How Changes in a Nanobody Play Out Against a DUF2493 Domain-Containing Protein

The target is a DUF2493 domain-containing protein from Bacillota, and this is its sequence, possibly one domain of the full protein: MQVVIVGSRDSRELTVDDLIQMIPLNCTRLISGGAEGVDQLARQAAETLGIPLTEYLPDYETYGRRAPLVRNSQIIAEADLVLAFWDMSSHGTAHTITECIRRRIPVKVIDLKQLHS

The binder is a nanobody, numbered straight along the chain, and it starts as: DVQLVESGGGLVQPGGSLRLSCAASESIAGIESLAWYRQGPGEQRELVAVIDSDRNTWYADSVKGRFTISRDNAKNMVYLLMSNLRPEDTAVYYCNRLGARPWGQGTQVTVSS

Predicted starting complex, target first:
Amino acid sequence: MQVVIVGSRDSRELTVDDLIQMIPLNCTRLISGGAEGVDQLARQAAETLGIPLTEYLPDYETYGRRAPLVRNSQIIAEADLVLAFWDMSSHGTAHTITECIRRRIPVKVIDLKQLHS
Amino acid sequence: DVQLVESGGGLVQPGGSLRLSCAASESIAGIESLAWYRQGPGEQRELVAVIDSDRNTWYADSVKGRFTISRDNAKNMVYLLMSNLRPEDTAVYYCNRLGARPWGQGTQVTVSS
Repeated sequence: MQVVIVGSRDSRELTVDDLIQMIPLNCTRLISGGAEGVDQLARQAAETLGIPLTEYLPDYETYGRRAPLVRNSQIIAEADLVLAFWDMSSHGTAHTITECIRRRIPVKVIDLKQLHS
Repeated sequence: DVQLVESGGGLVQPGGSLRLSCAASESIAGIESLAWYRQGPGEQRELVAVIDSDRNTWYADSVKGRFTISRDNAKNMVYLLMSNLRPEDTAVYYCNRLGARPWGQGTQVTVSS
């Protein structure tokens, strides 16, 4: 299955090991936005698990300030499952969750603040 | 600004049912996604359920199959029907637009024998 990783850029409590524990055993490819924070952890997780990573960078030249939102809509279209690591406030991740619900793409929302409670 | 006020909490025995209500001060017909969150004792707030404008739903794994979110755009209400309640469902429950602040006072649900 292909798993998309999205999340808030302020992911200070999330570790690579935490992320790996949440990735299904039948995952064959990780997909991320190639940004900082959670996306950087996705790169590390793919490397540790020995599975391919596909990164979708925002196209600022074409979409300007909307590029991260367009990018997120593109990557969830390929997902069998979306893991959304969310601080319960970031607008970009909330928008991605809404898009998953609308398009009926399975999404698991992980509360970044409860990982180490 | 749309204000959302939660009600319907209470004390209930394990295995019991409860329906929470969320009353909006203005029309919710144009609001894309409405959500219930909860915060247990000493815990951080977690997302419990979401309903979009087309009534597609999402549930946290911990409540899937037991909780049902619904919206009544004519009455400007959001509901959370909770069944087969467990002690770990004990929390203050909050209703809001997905990703929005500020939070209301919430409604306390206590599941205890």

Nothing here was measured: the structures are models, and every effect on binding is a computed judgment, drawn from how a structure prediction model scored the interface.

True or false: the variant with asparagine 56 to phenylalanine and tryptophan 58 to serine, both in CDR2, binds the target less tightly than the starting design does.

True, it is predicted to bind less tightly, so the starting design stays the running best. The model cannot place either binder on the target with any certainty, so there are no dependable contacts to explain the result. What can be said is that the pair swaps a polar side chain for an aromatic one and an aromatic one for a small polar one, and that the two effects can't be separated.

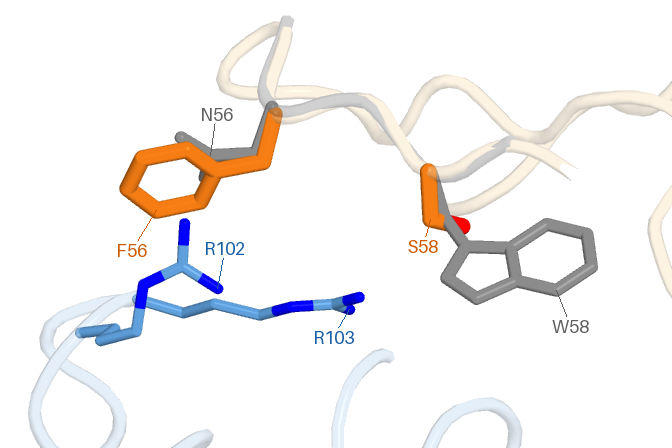
Asparagine 56 to phenylalanine and tryptophan 58 to serine, with the old side chains in gray, the new ones in orange and the target's Arg102 and Arg103 in blue. Only one of the repeated predictions is pictured each time, with dashes for its possible hydrogen bonds; only those that persist from model to model count as bonds in the text.

What happens to binding of the target when the binder carries aspartate 54 to glycine in CDR2 and glycine 99 to serine in CDR3?

Binding probably deteriorates, and the starting design is kept again. One mutation strips away a charged side chain, and the other adds a small polar one. The placement is still too uncertain on both sides of the comparison to say what either residue does at the target, so the contacts offer no reason.

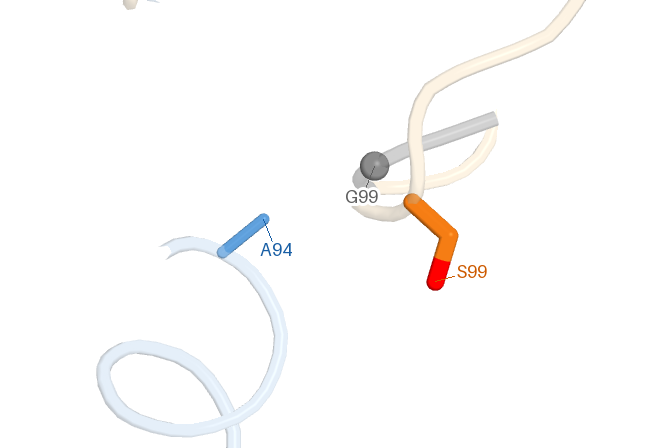
Glycine 99 to serine in CDR3, shown near the target's Ala94.

Does arginine 101 to threonine, in CDR3, strengthen the binding of the binder to the target?

Yes, the prediction is that it strengthens binding, and threonine 101 joins the running best. The new Thr101 makes no lasting contact with the target itself. What changes is that the modelled complex now settles into a placement that can be read. Losing a bulky positive charge may help, since the target surface nearby has arginines of its own, but the contacts don't prove it.

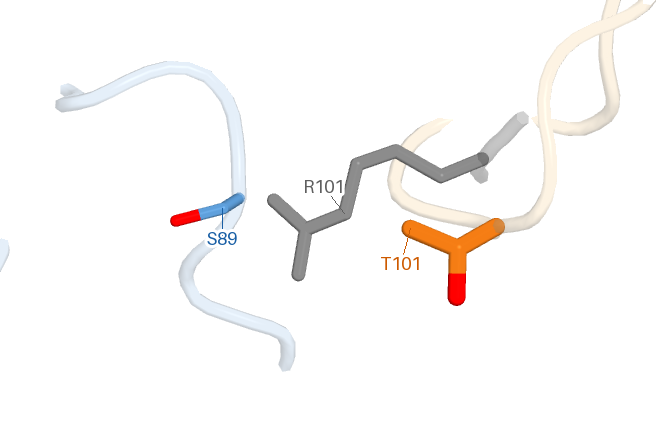
Arginine 101 to threonine in CDR3, with the target's Ser89.

Is it true, as my colleague thinks, that the variant with serine 33 to glutamate in CDR1 and asparagine 56 to glycine in CDR2 binds the target more poorly than the running best? I would value your opinion.

Yes, your colleague is right as far as the prediction goes, and the drop is large. The mutations are dropped. In the running best, the binder's Ser33 hydrogen-bonds to the target's Thr98, and its Asn56 hydrogen-bonds to the target's Arg104. With both changed, the model loses its grip on where the binder sits. Glycine has no side chain with which to reach Arg104, which probably hurts, but the round can't divide the blame between the two positions.

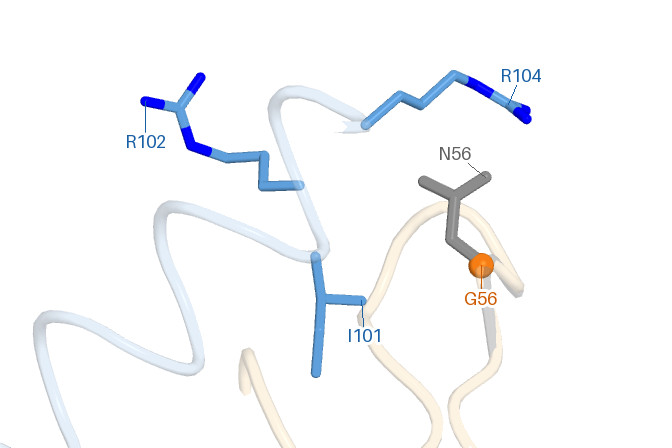
Serine 33 to glutamate was made together with asparagine 56 to glycine, and the latter is shown here with the target's Ile101, Arg102 and Arg104.

real talk, is leucine 98 to aspartate, in CDR3, bad news for binding?

Yes, binding is predicted to suffer badly, and leucine stays. The binder's Leu98 nestles among the target's Trp86, Ala94, Ile97 and Thr98, a mostly greasy neighborhood. Aspartate is smaller and negatively charged, so it is likely a poor substitute there, and the model no longer finds a reliable placement. Only one residue changes in this round, so the loss belongs to it.

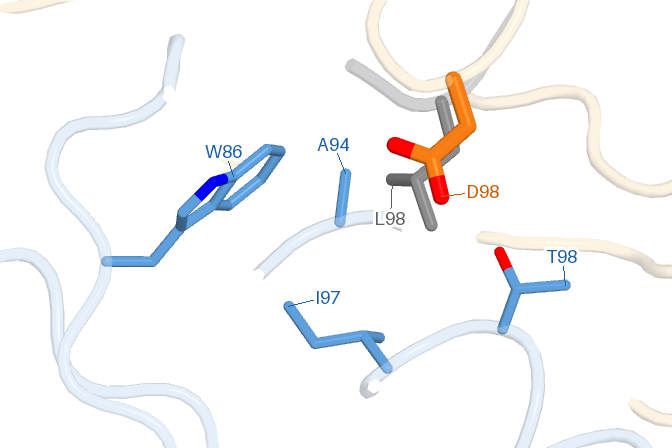
Leucine 98 to aspartate in CDR3, with the target's Trp86, Ala94, Ile97 and Thr98.

True or false: the variant with glutamate 32 to aspartate and serine 33 to alanine, neighbors in CDR1, binds the target less tightly than the running best does.

False; it is predicted to bind more tightly, and both mutations are carried forward. That is surprising on a simple count of contacts. The old Glu32 touches the target's Thr98 and forms a salt bridge with Arg102, while the old Ser33 hydrogen-bonds to Thr98. The new Asp32 and Ala33 only graze Thr98. But Glu32 also sits close to the target's Glu99, and two negative charges repel; the shorter aspartate may ease that strain. The mutations came together, so neither can claim the gain.

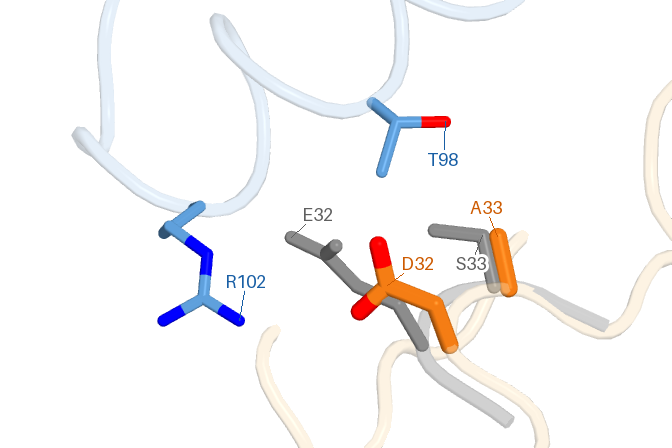
Glutamate 32 to aspartate and serine 33 to alanine in CDR1, with the target's Thr98 and Arg102.

What happens to binding of the target when the binder carries serine 53 to arginine and asparagine 56 to leucine, both in CDR2?

Binding probably deteriorates, and the running best is unchanged. Asn56 had rested against the target's Ile101 and hydrogen-bonded to Arg104. Leu56 leans on Arg102 instead, and its side chain cannot hydrogen-bond, which may be the main cost. Position 53 has no lasting contact before or after. Elsewhere the binder's Asp52 gains a salt bridge with Arg102, and its Trp58 gains a contact with Val107, yet these don't rescue the pair.

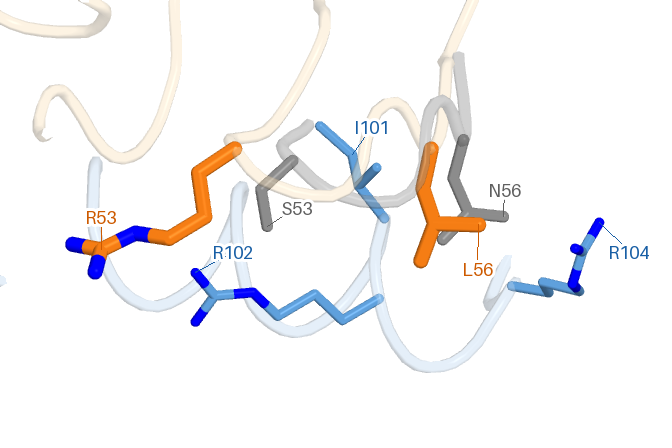
Serine 53 to arginine and asparagine 56 to leucine in CDR2, with the target's Ile101, Arg102 and Arg104.

Does the pairing of alanine 33 to valine in CDR1 with serine 53 to aspartate in CDR2 strengthen the binding of the binder to the target?

No, binding is predicted to get weaker, and neither mutation is kept. Locally things look fuller: Val33 fits more firmly against the target's Thr98 than Ala33 did, and Asp53 now grazes Arg102. Meanwhile the binder's Asp52 loses its contact with Ile101, and its Leu98 loses touch with Ile97. Those losses may outweigh the gains, though the round doesn't show which mutation causes them.

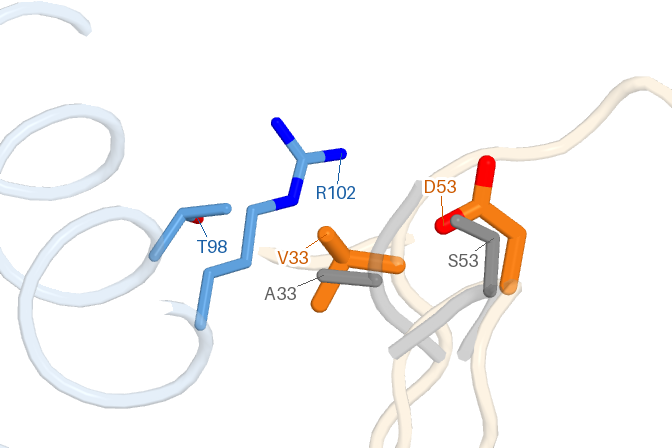
Alanine 33 to valine and serine 53 to aspartate, with the target's Thr98 and Arg102.

Is it true, as my colleague thinks, that the variant with asparagine 56 to phenylalanine alone binds the target more poorly than the running best? I would value your opinion.

Yes, I would side with your colleague: the predicted loss is large, and asparagine stays. This time nothing else changes. The binder's Asn56 rests against the target's Ile101 and hydrogen-bonds to Arg104; with phenylalanine, the model has no dependable placement at all. Phenylalanine is bulkier, and its side chain cannot hydrogen-bond as asparagine's does, so it likely cannot fill the same role.

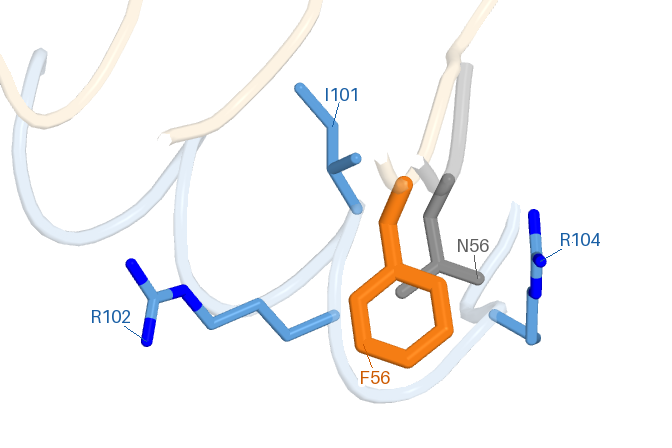
Asparagine 56 to phenylalanine in CDR2, with the target's Ile101, Arg102 and Arg104.

real talk, is the combination of aspartate 54 to glutamate and asparagine 56 to glutamate, in CDR2, bad news for binding?

Yes, binding is expected to suffer, and the running best holds. The contacts alone would suggest otherwise. Glu56 keeps its place against the target's Ile101 and adds a salt bridge with Arg104, while Glu54 just reaches Arg102, which Asp54 did not steadily contact. Negative charge facing arginine is sensible chemistry, so the contacts don't explain this result. A new salt bridge is no guarantee of a better design.

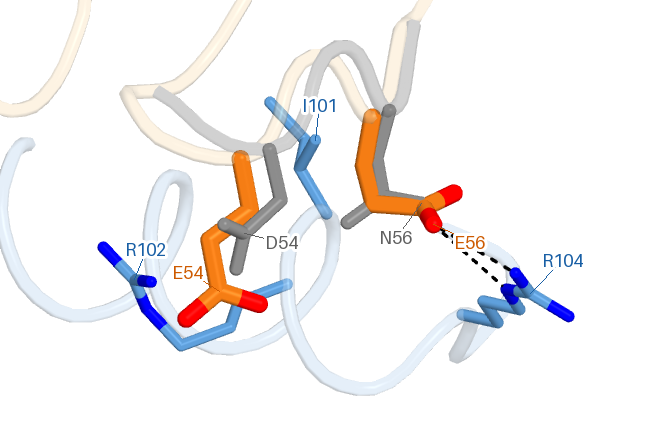
Aspartate 54 to glutamate and asparagine 56 to glutamate in CDR2, with the target's Ile101, Arg102 and Arg104.

True or false: the variant with tryptophan 58 to leucine, in CDR2, binds the target less tightly than the running best does.

True, it is predicted to bind much less tightly, and tryptophan is retained. The binder's Trp58 does two jobs: it lies against the target's Ile101 and Val109, and its side chain hydrogen-bonds to the backbone of Val107. Leucine is greasy too, but it is smaller and its side chain cannot make that hydrogen bond. That probably matters, since the placement becomes unreliable with this single mutation.

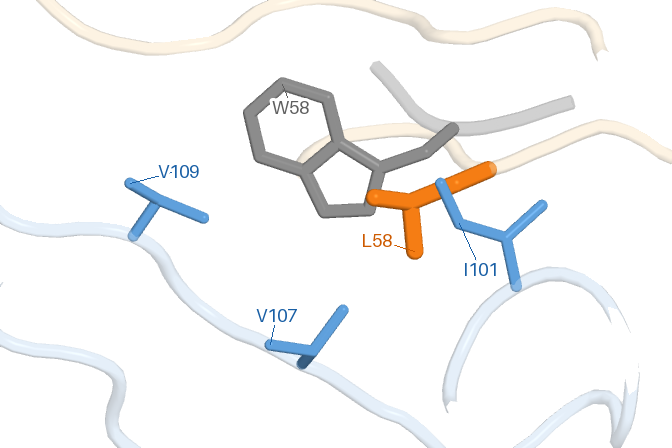
Tryptophan 58 to leucine in CDR2, with the target's Ile101, Val107 and Val109.

What happens to binding of the target when the binder carries asparagine 56 to glutamine?

Binding probably deteriorates, and by a large margin, so asparagine remains. Glutamine carries the same polar group on a slightly longer side chain, and it is the only change. Even so, the model can no longer settle the binder on the target, and the old contacts with the target's Ile101 and Arg104 can't be relied on. The likely lesson is that length matters here as well as polarity.

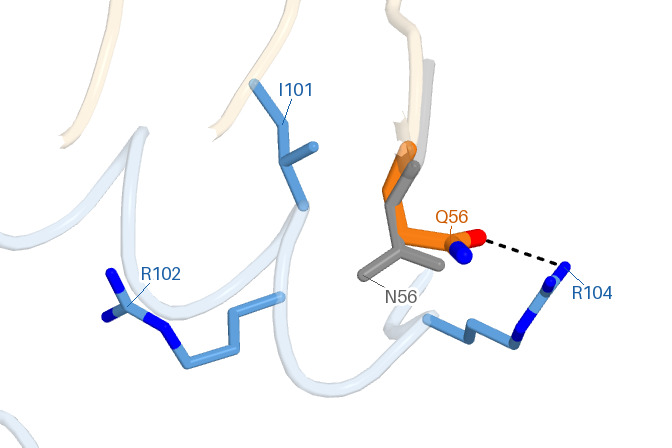
Asparagine 56 to glutamine in CDR2, with the target's Ile101, Arg102 and Arg104.

Does threonine 57 to proline, in CDR2, strengthen the binding of the binder to the target?

Yes, it is predicted to strengthen binding, and proline 57 joins the running best. Thr57 had only a glancing contact with the target's Ile101, and Pro57 has no lasting one. The neighboring Asn56 even loses its contact with Ile101. The gain therefore isn't explained by the contacts, and it is best taken as a computed result without a known cause.

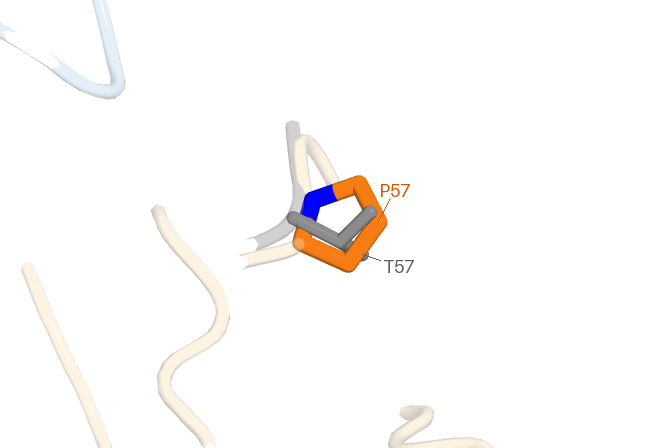
Threonine 57 to proline in CDR2, where no target residue lies close enough to be drawn.

Is it true, as my colleague thinks, that the variant with aspartate 52 to alanine and serine 53 to aspartate, both in CDR2, binds the target more poorly than the running best? I would value your opinion.

No, the prediction is that it binds more strongly, and both mutations are carried forward. Asp52 had rested against the target's Ile101; Ala52 touches Ile101 and Arg102 only lightly. Asp53 forms a salt bridge with Arg102, where Ser53 had made just a faint contact. Opposite charges attract, so this is a plausible source of the gain, though the pair isn't separated. The binder's Asp32 and Asp54 also move against Arg102, and its Tyr37 takes over from Leu47 in contacting Met88.

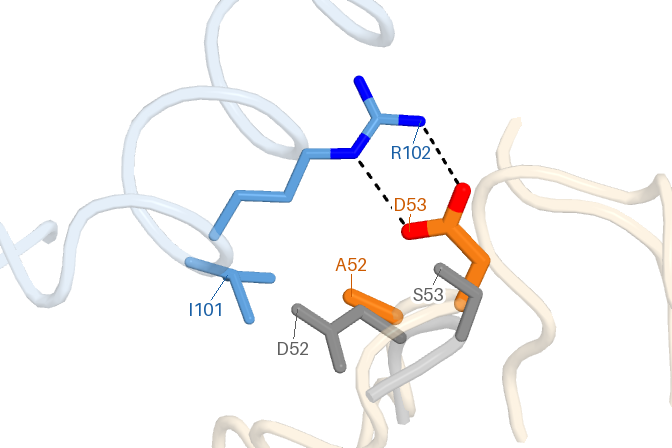
Aspartate 52 to alanine and serine 53 to aspartate in CDR2, with the target's Ile101 and Arg102.

real talk, is the combination of aspartate 54 to asparagine and arginine 55 to glycine, in CDR2, bad news for binding?

No, good news: binding is predicted to rise, and both mutations enter the running best. Asp54 already lay against the target's Arg102. Asn54 keeps that contact, and its side chain adds a hydrogen bond to the Arg102 backbone, which may account for some of the gain. Position 55 has no lasting contact with the target either way, but because the two changed together, its share remains unknown.

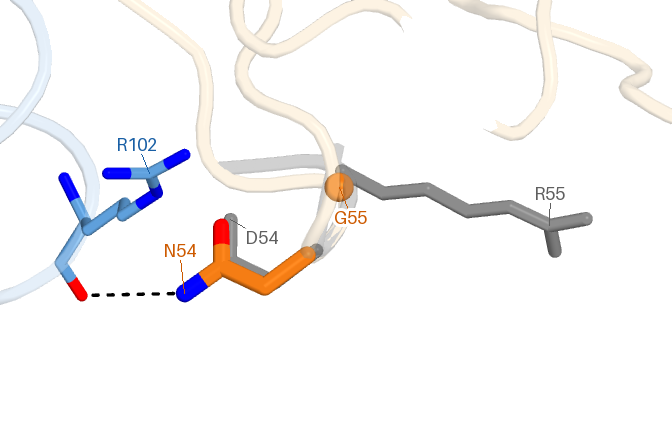
Aspartate 54 to asparagine and arginine 55 to glycine in CDR2, with the target's Arg102.

True or false: the variant with asparagine 54 to tryptophan and asparagine 56 to tryptophan, both in CDR2, binds the target less tightly than the running best does.

True, it is predicted to bind far less tightly, and both asparagines stay. Trp54 still touches the target's Arg102 but gives up the hydrogen bond to its backbone. Asn56 had hydrogen-bonded to the backbone of Ile101 and Arg102 and to Arg104; Trp56 merely lies against Arg104. The binder's Ala52 also loses Ile101. New contacts from its Gln44 to Lys113 and Gln114 don't make up the difference. Large aromatic rings are probably a poor trade for these small polar side chains.

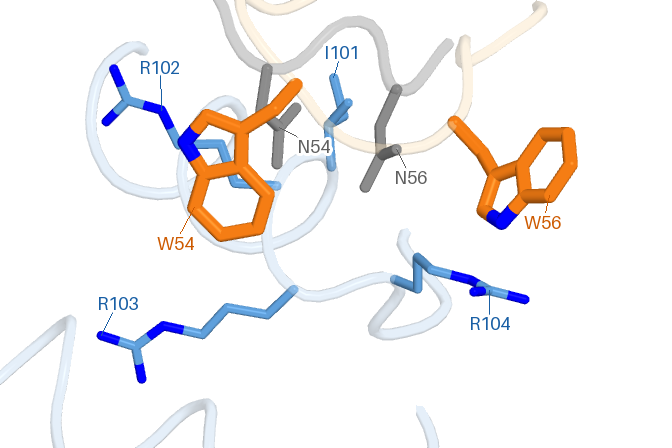
Asparagine 54 to tryptophan and asparagine 56 to tryptophan in CDR2, with the target's Ile101, Arg102, Arg103 and Arg104.

What happens to binding of the target when the binder carries alanine 52 to tryptophan, in CDR2?

Binding probably deteriorates sharply, and alanine stays. The binder's Ala52 sits snugly against the target's Ile101. Tryptophan is far larger, and likely too large for that spot, because this one mutation leaves the model without a trustworthy placement.

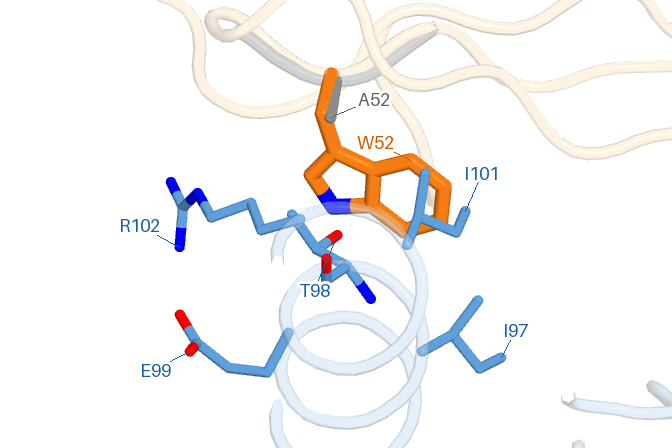
Alanine 52 to tryptophan in CDR2, with the target's Ile97, Thr98, Glu99, Ile101 and Arg102.

The overall best is therefore the design that took on asparagine 54 and glycine 55, along with the mutations carried before them. It is predicted to bind far better than the starting design, and its modelled placement is confident. Its sequence is: DVQLVESGGGLVQPGGSLRLSCAASESIAGIDALAWYRQGPGEQRELVAVIADNGNPWYADSVKGRFTISRDNAKNMVYLLMSNLRPEDTAVYYCNRLGATPWGQGTQVTVSS

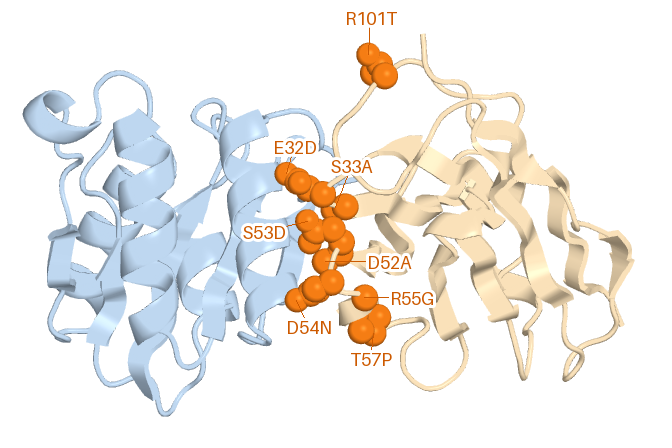
The whole final complex, with the target in pale blue, the binder in pale orange and the side chains that differ from the start as orange spheres.

What does this target want from a binder? The predictions favor a CDR2 that meets the stretch from Ile101 to Arg104 with small, polar or negative side chains, backed by greasy anchors on either side.

Position 56 is the strictest. Asparagine there hydrogen-bonds to Arg104 and to the backbone of Ile101 and Arg102, and every replacement tried loses. Phenylalanine and glutamine fail on their own; glycine, leucine, glutamate and tryptophan fail in company. Position 58 favors tryptophan, for its contacts with Ile101 and Val109 and its hydrogen bond to the Val107 backbone. Position 98 favors a greasy side chain such as leucine, facing Trp86, Ala94 and Ile97, and a negative charge there is best avoided.

Around Arg102, the final design places Asp32 and Asp53 in salt bridges and Asn54 in a hydrogen bond to the backbone. Confidence is lower here, because these positions always changed alongside others, and aspartate 53 appears in both a losing pair and a winning one. Position 52 should stay small, as alanine beside Ile101, and not become tryptophan. Alanine also serves at position 33, against Thr98, though that too was only tested in pairs.

Finally, the predictions favor threonine 101 and proline 57 even though neither touches the target steadily. Contacts are a guide to what makes a design better, but not a full account of it.